Researcher: The target is protein ApaG from Anaeromyxobacter dehalogenans: MSTAVTEGIEVTVRSTFRPERSEPGRFLFSYSVRVVNQGEAPAQLVSRHWIIVDANGEREEVVGDGVVGQQPHLEPGEHFEYTSFCVLKTPHGSMRGTYRMVRDDGQAFDATIAPFPLVVPGSLN

The starting nanobody, numbered sequentially rather than by an antibody scheme, is: QLQLVESGGGLVQAGGSMRLSCAASRNIDLLLVGWHRQAPGKQRELVAKIFLDDINYADSVKGRFTISRDNTKNTVYLQMNSLKVEDTAVYYCAALDDRTNEPYWGQGTQVTVSS

A model of the two together, with the target as the first chain:
Amino acid sequence: MSTAVTEGIEVTVRSTFRPERSEPGRFLFSYSVRVVNQGEAPAQLVSRHWIIVDANGEREEVVGDGVVGQQPHLEPGEHFEYTSFCVLKTPHGSMRGTYRMVRDDGQAFDATIAPFPLVVPGSLN
Amino acid sequence: QLQLVESGGGLVQAGGSMRLSCAASRNIDLLLVGWHRQAPGKQRELVAKIFLDDINYADSVKGRFTISRDNTKNTVYLQMNSLKVEDTAVYYCAALDDRTNEPYWGQGTQVTVSS
């Protein structure tokens, strides 16, 4: 689990190992994201940038428009939640990144996604 | 490439039920799959989506519609109960590969609810 606030945008992430969808050498984790606009101005999530690192130090990046096919526009006090997944070749690793947010006047900033672990229970020996 | 083909639409009276199917050309287990609809003169809106065991519904259909899938048949279903005239729309099956950010859409199936 991780949380960070950037320019009034709170990003909270929880990950869950999915053993029923995993096998040796292919470990699937779901992650649930909650984005809350705690600020005084609207903001739209327009793109994402994920940095994924496994236990071998191998790095993968995902850059794309929106999240789960959406570009949510959040008024002050509104939130958006979604779930997605990450597959690792190792039983542990981490994720972090940013969401590109755009204000109604066109100003942009990157909301931080603080690092969170992806861990198969018992794999950190 | 992924192809999606909807079926099951048609004309139904208010209060009735209908089941939509979306056949995929390959395995959809790790895709975010859902149903969208577009009523005349309105923007396309999400109706329901499913990823693994996580299911979300639009508020307007909660308790009346159920999304499900059968991974052995590469098929996603939308069971629509207690249908209302305002459910009249073209319903589209959609899938998203979140790793590549690549969306896929079916051609849609018409659902018409008469009073």
């Amino acid at each position: 689990m991780s949380t960070a606030v950037t320019e009034g945008i709170e990003v909270t992430v929880r990950s869950t190992f999915r053993p029923e969808r995993s096998e040796p050498g292919r470990f699937l984790f779901s992650y649930s994201v909650r984005v809350v606009n705690q600020g005084e101005a609207p903001a739209q999530l327009v793109s994402r940038h994920w940095i994924i690192v496994d236990a071998n130090g191998e790095r993968e990046e995902v850059v794309g428009d929106g999240v789960v096919g959406q570009q949510p526009h959040l008024e002050p006090g509104e939130h958006f939640e979604y779930t997605s997944f990450c597959v690792l070749k190792t039983p542990h690793g981490s994720m972090r990144g940013t969401y590109r947010m755009v204000r109604d006047d066109g100003q942009a900033f990157d909301a931080t996604i603080a690092p969170f672990p992806l861990v198969v229970p018992g794999s950190l020996n | 490439q992924l192809q999606l083909v909807e079926s099951g639409g048609g004309l139904v009276q208010a209060g009735g039920s209908m089941r939509l199917s979306c056949a995929a050309s390959r395995n959809i287990d790790l895709l975010l799959v859902g149903w969208h609809r577009q009523a005349p003169g309105k923007q396309r809106e999400l109706v329901a989506k499913i990823f693994l065991d996580d299911i979300n519904y639009a508020d307007s259909v909660k308790g009346r519609f159920t999304i499900s899938r059968d991974n052995t048949k590469n098929t996603v279903y939308l069971q629509m109960n207690s249908l209302k005239v305002e459910d009249t729309a073209v319903y589209y099956c959609a899938a998203l590969d979140d790793r590549t950010n690549e969306p896929y859409w079916g051609q849609g199936t018409q659902v018409t609810v008469s009073s």

Modeller: All structures and binding effects here are computed, and would take experiments to confirm.

Researcher: What does F51→L/R99→G/N101→D do to the nanobody?

Modeller: It is predicted to weaken binding, so the starting sequence remains the working design. In CDR2, L51 still lies against target T83, S84 and F85. In CDR3, glycine gives up R99's salt bridge to target E60, while D101 forms one with target R48. The pose shifts, and binder D98 loses its hydrogen bonds to target R48 and S84.

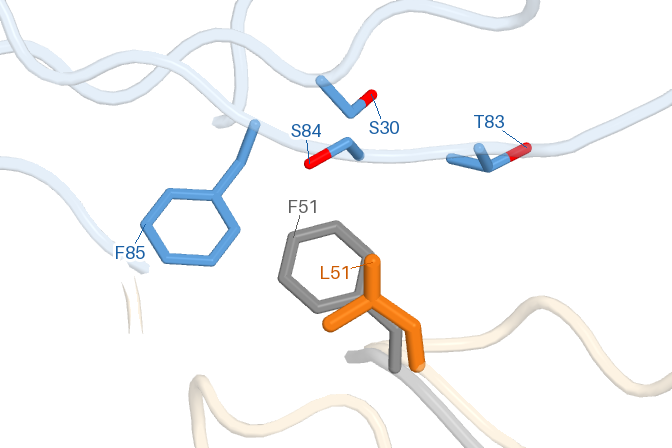
F51→L beside target T83, S84 and F85, with the old side chain gray, the new one orange and target residues blue. The close-ups each come from a single predicted structure, whose polar contacts are dashed; the discussion ignores those that don't recur across predictions.

Researcher: And L52→W/N101→W?

Modeller: That mutant ranks far lower. Originally, L52 in CDR2 rests against target R21, and N101 hydrogen-bonds to the backbone of target D65. With the tryptophans, the nanobody cannot be placed reliably. Their bulk may be hard to accommodate, but neither can be singled out.

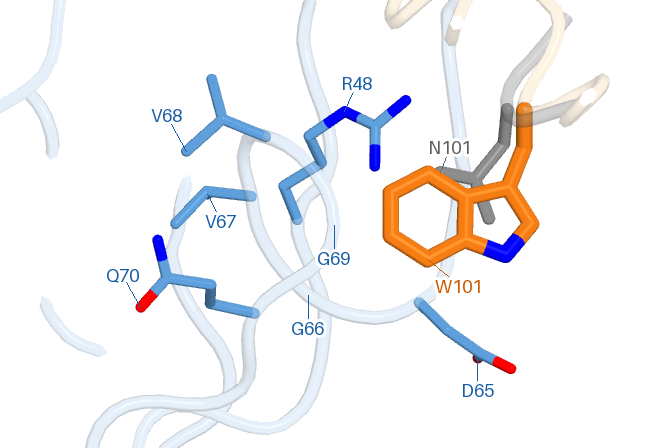
N101→W with target R48 and the stretch from D65 to Q70.

Researcher: What about N101→D alone?

Modeller: Computed binding goes down slightly. Aspartate keeps the hydrogen bond to target D65 and adds a salt bridge with target R48, and binder L96 reaches target G69. These gains don't explain the dip, though stripping water from a new charge can cost more than a salt bridge returns.

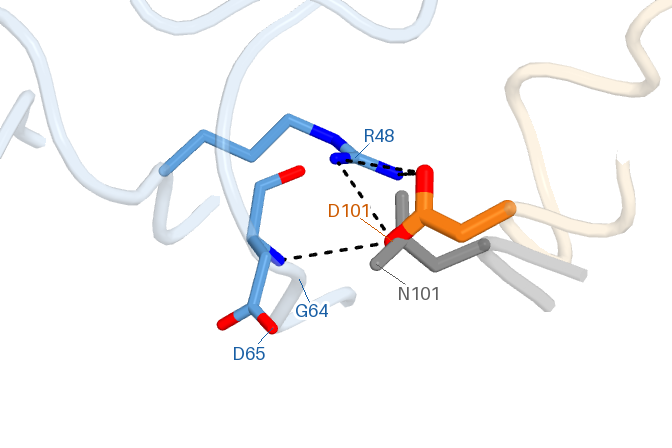
N101→D near target R48, G64 and D65.

Researcher: How does L30→E/D98→A fare?

Modeller: It ranks about level and is not kept. In CDR1, L30's contacts with target L28 and F85 give way to glutamate lying against target R21. D98 had a salt bridge and backbone hydrogen bond to target R48, plus a hydrogen bond to target S84; alanine instead touches F85. The nanobody sits differently, so the tie says little about the original contacts' value.

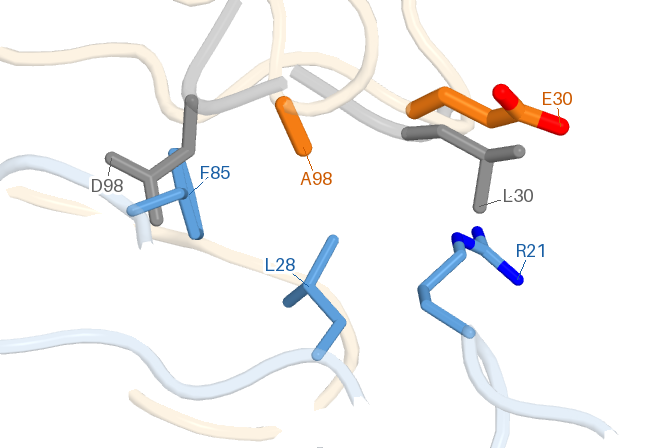
L30→E/D98→A with target R21, L28 and F85, the old binder overlaid on the new pose.

Researcher: What happens with D29→E?

Modeller: Predicted binding hardly changes, and D29 stays. Either acid at this CDR1 position pairs with target R21, suggesting that charge matters more than length. Elsewhere, binder K49 gains contact with target Q70, while binder D53 loses its salt bridge to target R18.

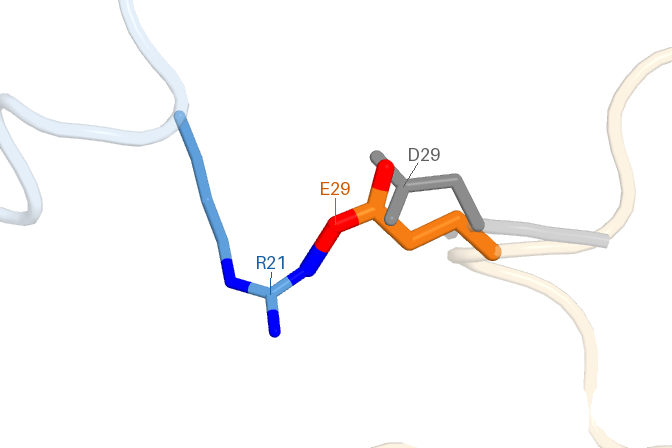
D29→E beside target R21.

Researcher: And D54→S?

Modeller: The prediction is roughly a tie, leaving the working design unchanged. Serine drops this CDR2 residue's hydrogen bond to target T83. That bond may be worth little, or new contacts, from binder L52 to target F85 and binder R99 to target V62, may compensate.

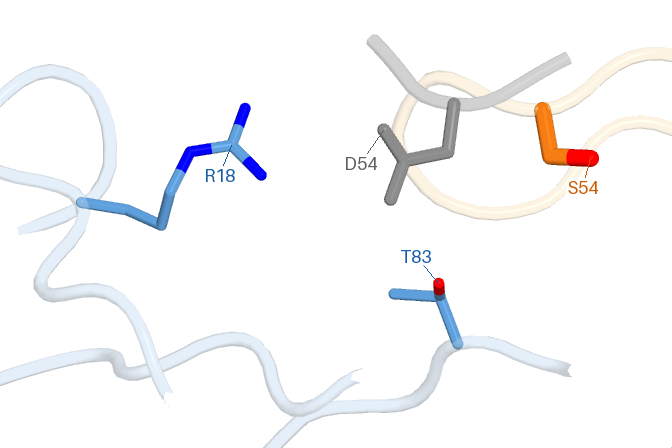
D54→S with target R18 and T83.

Researcher: What comes of K49→I/L52→D/N101→S?

Modeller: This mutant is predicted to bind worse. In the working design, K49 in CDR2 only grazes target V68 and Q70, L52 meets target R21, and N101 bonds to target D65. Aspartate might seem a natural partner for R21, but no dependable pose emerges to show what any of the replacements does.

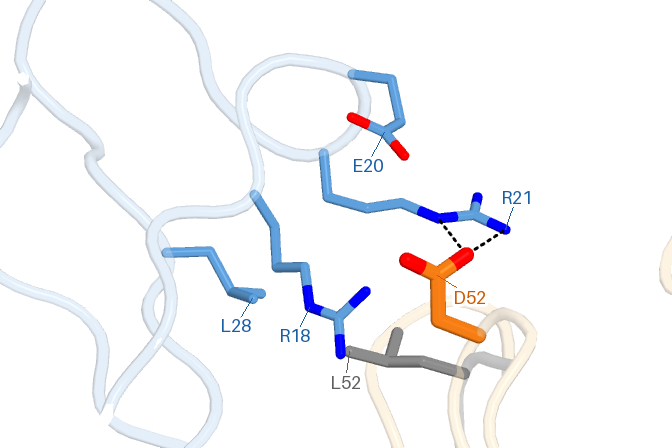
L52→D among target R18, E20, R21 and L28.

Researcher: How about L30→E/F51→S/N101→Y?

Modeller: It comes out far behind in the prediction, with no trustworthy placement. Binder L30 and F51 normally both touch F85 on a target strand. Making both polar plausibly strips away that hydrophobic cover, although tyrosine at binder position 101 could also contribute.

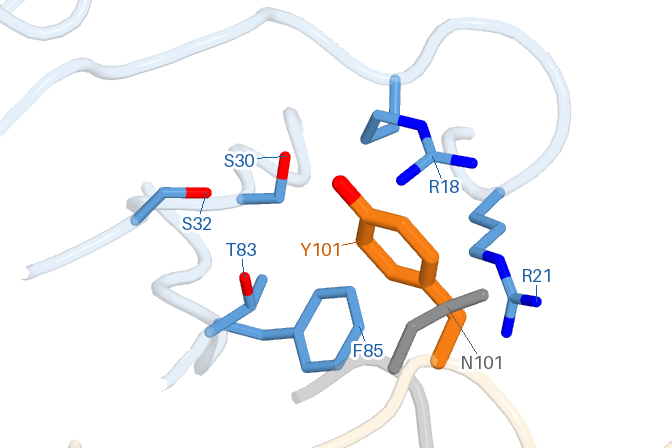
N101→Y with target R18, R21, T83 and F85, the old binder overlaid on the new pose.

Researcher: And D29→S/F51→S/D98→S?

Modeller: Computed binding drops sharply. The original residues supply salt bridges to target R21 and R48 and a ring against target T83 to F85. Small, neutral serines can offer neither charge nor a broad nonpolar surface, a likely explanation, though the mutant's own contacts are too uncertain to read.

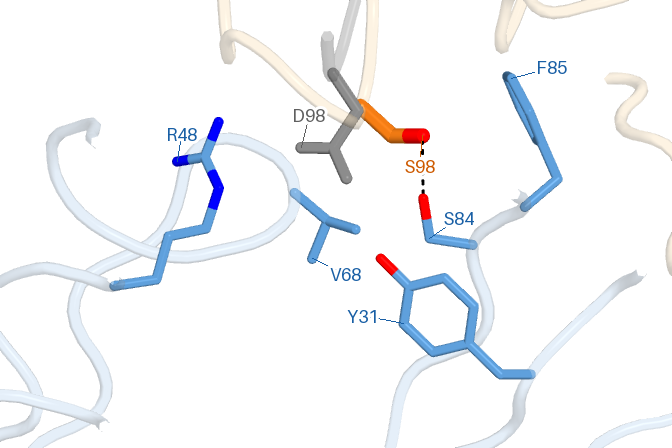
D98→S near target R48, V68, S84 and F85.

Researcher: What does L30→F do by itself?

Modeller: It ranks lower. Leucine nestles against target L28 and F85, whereas phenylalanine leaves the docking uncertain. Both are hydrophobic, so the site may prefer leucine's smaller, branched shape to a rigid ring.

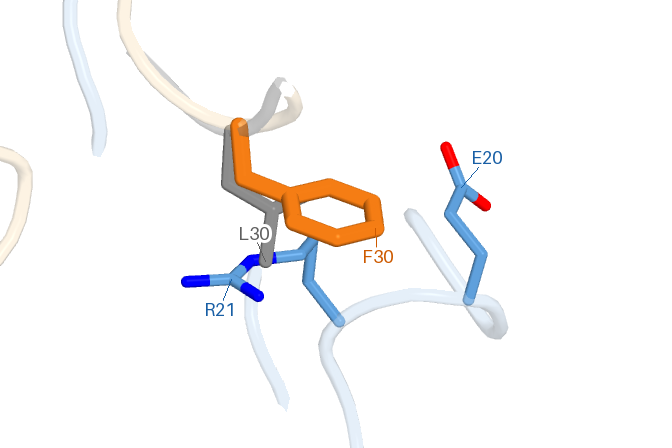
L30→F with target E20 and R21, the old binder overlaid on the new pose.

Researcher: What about L32→V/F51→M/L96→F?

Modeller: This is predicted to strengthen binding greatly, and it becomes the working design. V32 in CDR1 keeps the contact with target V68. Flexible M51 stays on target S84 and F85 but leaves T83. F96 in CDR3 covers target G69 as well as V68, and binder K49 gains a hydrogen bond to target Q70. A flat ring may suit the exposed backbone at a loop glycine, but the credit belongs to the replacements jointly.

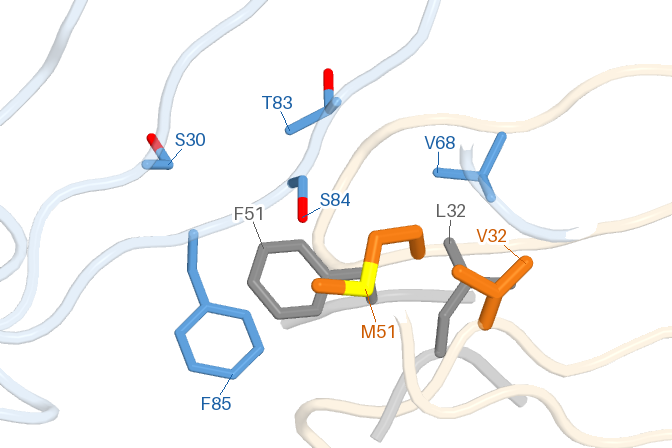
L32→V/F51→M with target V68, T83, S84 and F85.

Researcher: From there, what does D29→E/F96→H/P103→T do?

Modeller: Computed binding holds about steady, and the mutant is not adopted. E29 preserves the salt bridge to target R21, and histidine covers target V68 and G69 as phenylalanine does, consistent with either ring fitting there. Position 103 in CDR3 makes no lasting contact before or after.

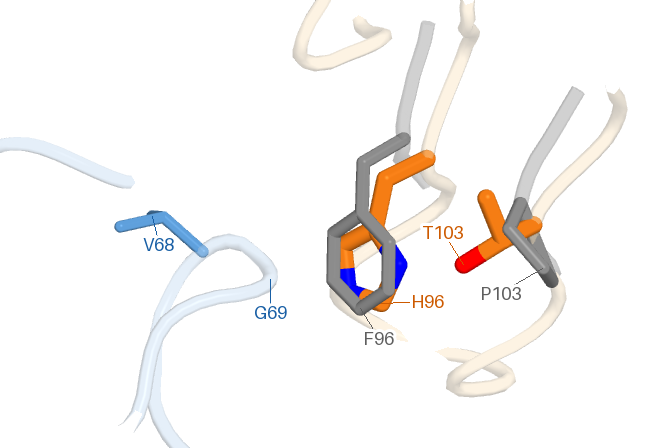
F96→H/P103→T with target V68 and G69.

Researcher: And D97→N/P103→T?

Modeller: This pair comes out ahead in the prediction and is carried forward. Neither CDR3 position holds on to the target before or after, so contacts don't explain the gain. Removing a charge and a proline might alter the loop's preferred shape.

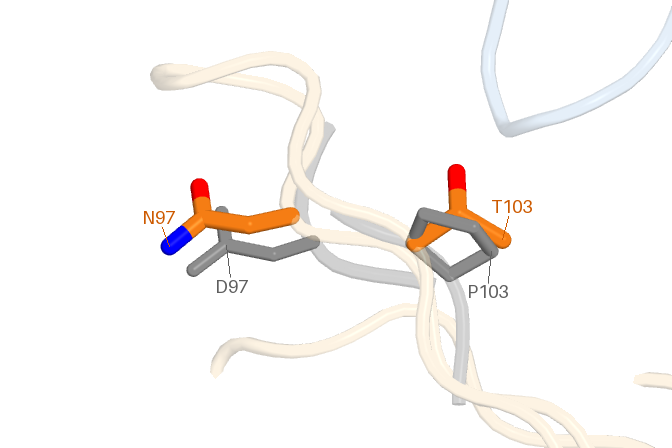
D97→N/P103→T, with no target residue near enough to draw.

Researcher: How does R99→M compare?

Modeller: It is predicted to bind worse. By now R99 both leans on target F85 and forms a salt bridge with target E60. Methionine retains only the F85 contact, which suggests that the charge pair matters. Binder K49 also stops packing against target Q70.

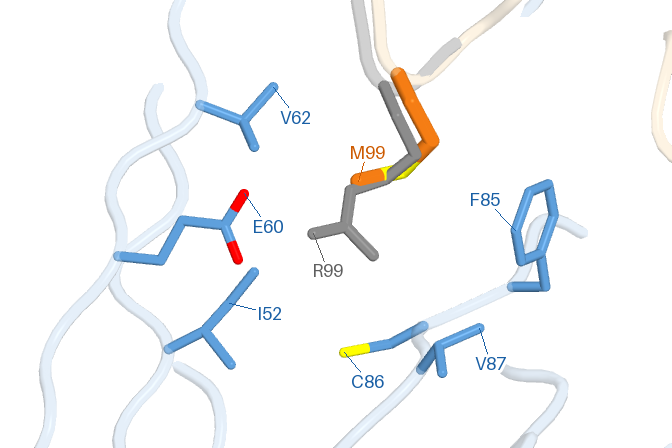
R99→M near target E60, V62 and F85.

Researcher: What about V32→A/M51→L/N97→D?

Modeller: That ranks slightly lower. The shorter A32 scarcely reaches target V68, and binder F96 loses V68 too. L51 keeps target S84 and F85, and D97 has no stable partner. Thinner packing around V68 may be the cost, though the mutant also undoes part of the pair just adopted.

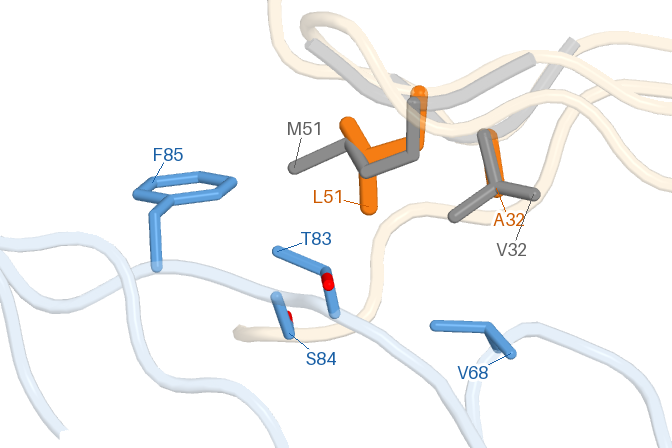
V32→A/M51→L with target V68, T83, S84 and F85.

Researcher: What is the effect of L52→Q?

Modeller: Computed binding falls steeply. Glutamine still lies against target R21, but binder M51 loses target S84, binder K49 loses its packing with target Q70, and binder D53 approaches the like-charged target E20. Leucine may better suit the nonpolar stem of R21, although these modest changes don't fully explain so large a drop.

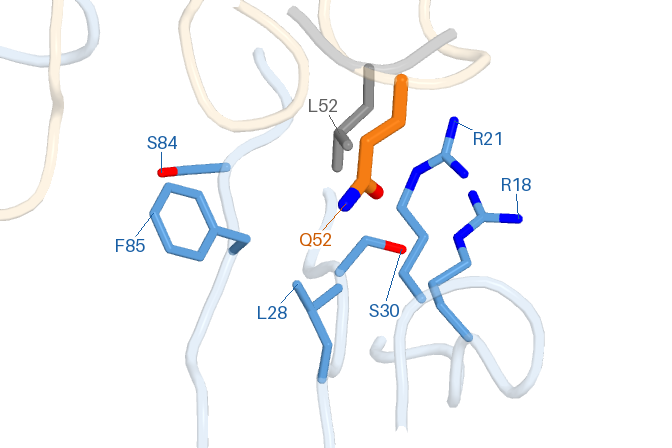
L52→Q among target R18, R21, L28 and F85.

Researcher: And V32→A/M51→L/R99→G?

Modeller: The mutant comes out behind in the prediction. A32 still touches target V68, but L51 keeps only target S84, losing F85. G99 merely brushes target V62, forfeiting arginine's contacts with target E60 and F85. Binder L52 and D53 also let go of target R21 and R18. This fits a useful role for R99 without isolating it.

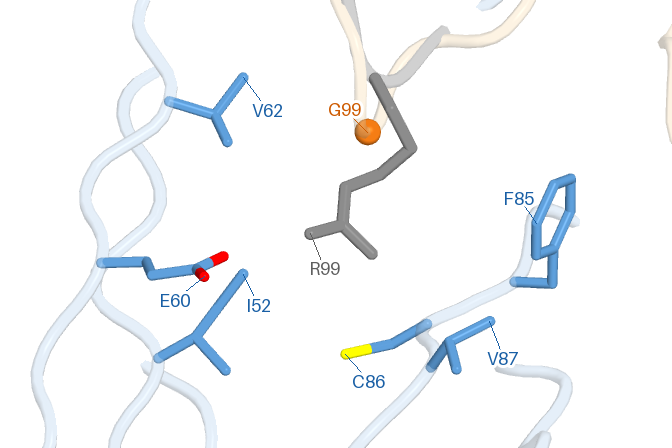
R99→G with target E60, V62 and F85.

Researcher: How does L30→Y/L52→F turn out?

Modeller: It is predicted to weaken binding. Y30 keeps target L28 and F85, while F52 leaves target R21 for target R18, L28 and S30. Binder D54 loses its hydrogen bond to the backbone of target T83. Two rings beside L28 may crowd a patch that accommodates leucines well.

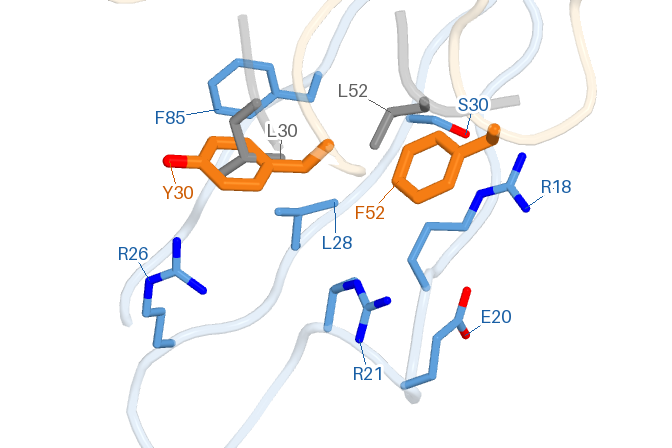
L30→Y/L52→F with target R18, R21, L28, S30 and F85.

Researcher: What does L31→F do?

Modeller: Computed binding goes up, and the replacement joins the working design. Neither side chain at this CDR1 position makes a persistent target contact, so the effect is probably indirect, perhaps through loop packing. Binder K49 trades target Q70 for a hydrogen bond to the backbone of target E81 and contact with Y82. Binder M51 reaches target T83, while binder D54 loses its bond to that residue's backbone.

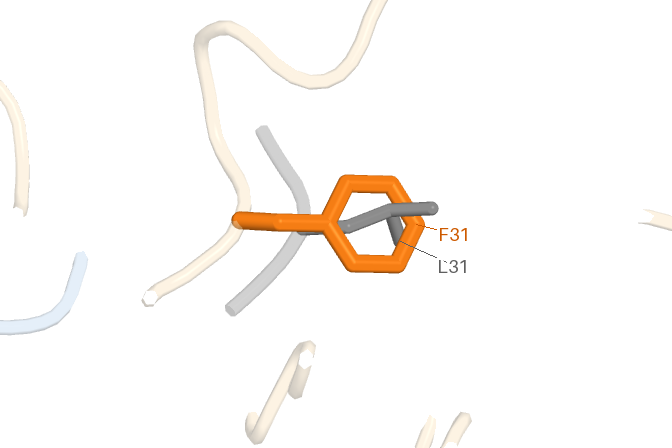
L31→F, with no target residue close enough to show.

Researcher: Which design is best overall?

Modeller: The one carrying L31→F/L32→V/F51→M/L96→F/D97→N/P103→T, which ranks far higher than the start and has a confidently predicted interface: QLQLVESGGGLVQAGGSMRLSCAASRNIDLFVVGWHRQAPGKQRELVAKIMLDDINYADSVKGRFTISRDNTKNTVYLQMNSLKVEDTAVYYCAAFNDRTNETYWGQGTQVTVSS

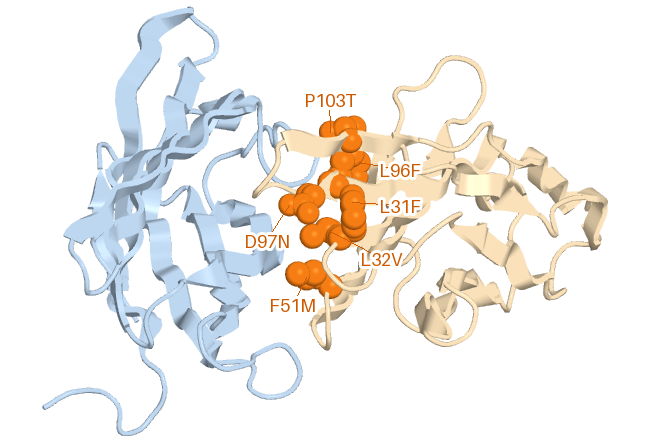
The final complex, with the target pale blue, the binder pale orange and side chains that differ from the start as orange spheres.

Researcher: So what does this target want from a binder?

Modeller: The predictions favor nonpolar cover over two patches. On the first, binder L30 and M51 meet target L28 and T83 to F85, with binder L52 alongside on target R21. On the second, binder V32 and F96 cover the target loop at V68 and G69, where histidine at 96 also seems tolerated.

Around these, they favor complementary charges: binder D29, D53 and D98 facing target R21, R18 and R48, and binder R99 facing target E60. Neutral N101 has a slight edge over aspartate, while binder D54 appears replaceable. Positions with little direct contact count too, as F31 and the N97/T103 pair suggest.

The predictions argue against aromatic rings at binder positions 30 and 52, a polar residue at 52, and losing the charge at 99. Serine at 51 and large rings at 101 also look unfavorable, though both appear only alongside other replacements.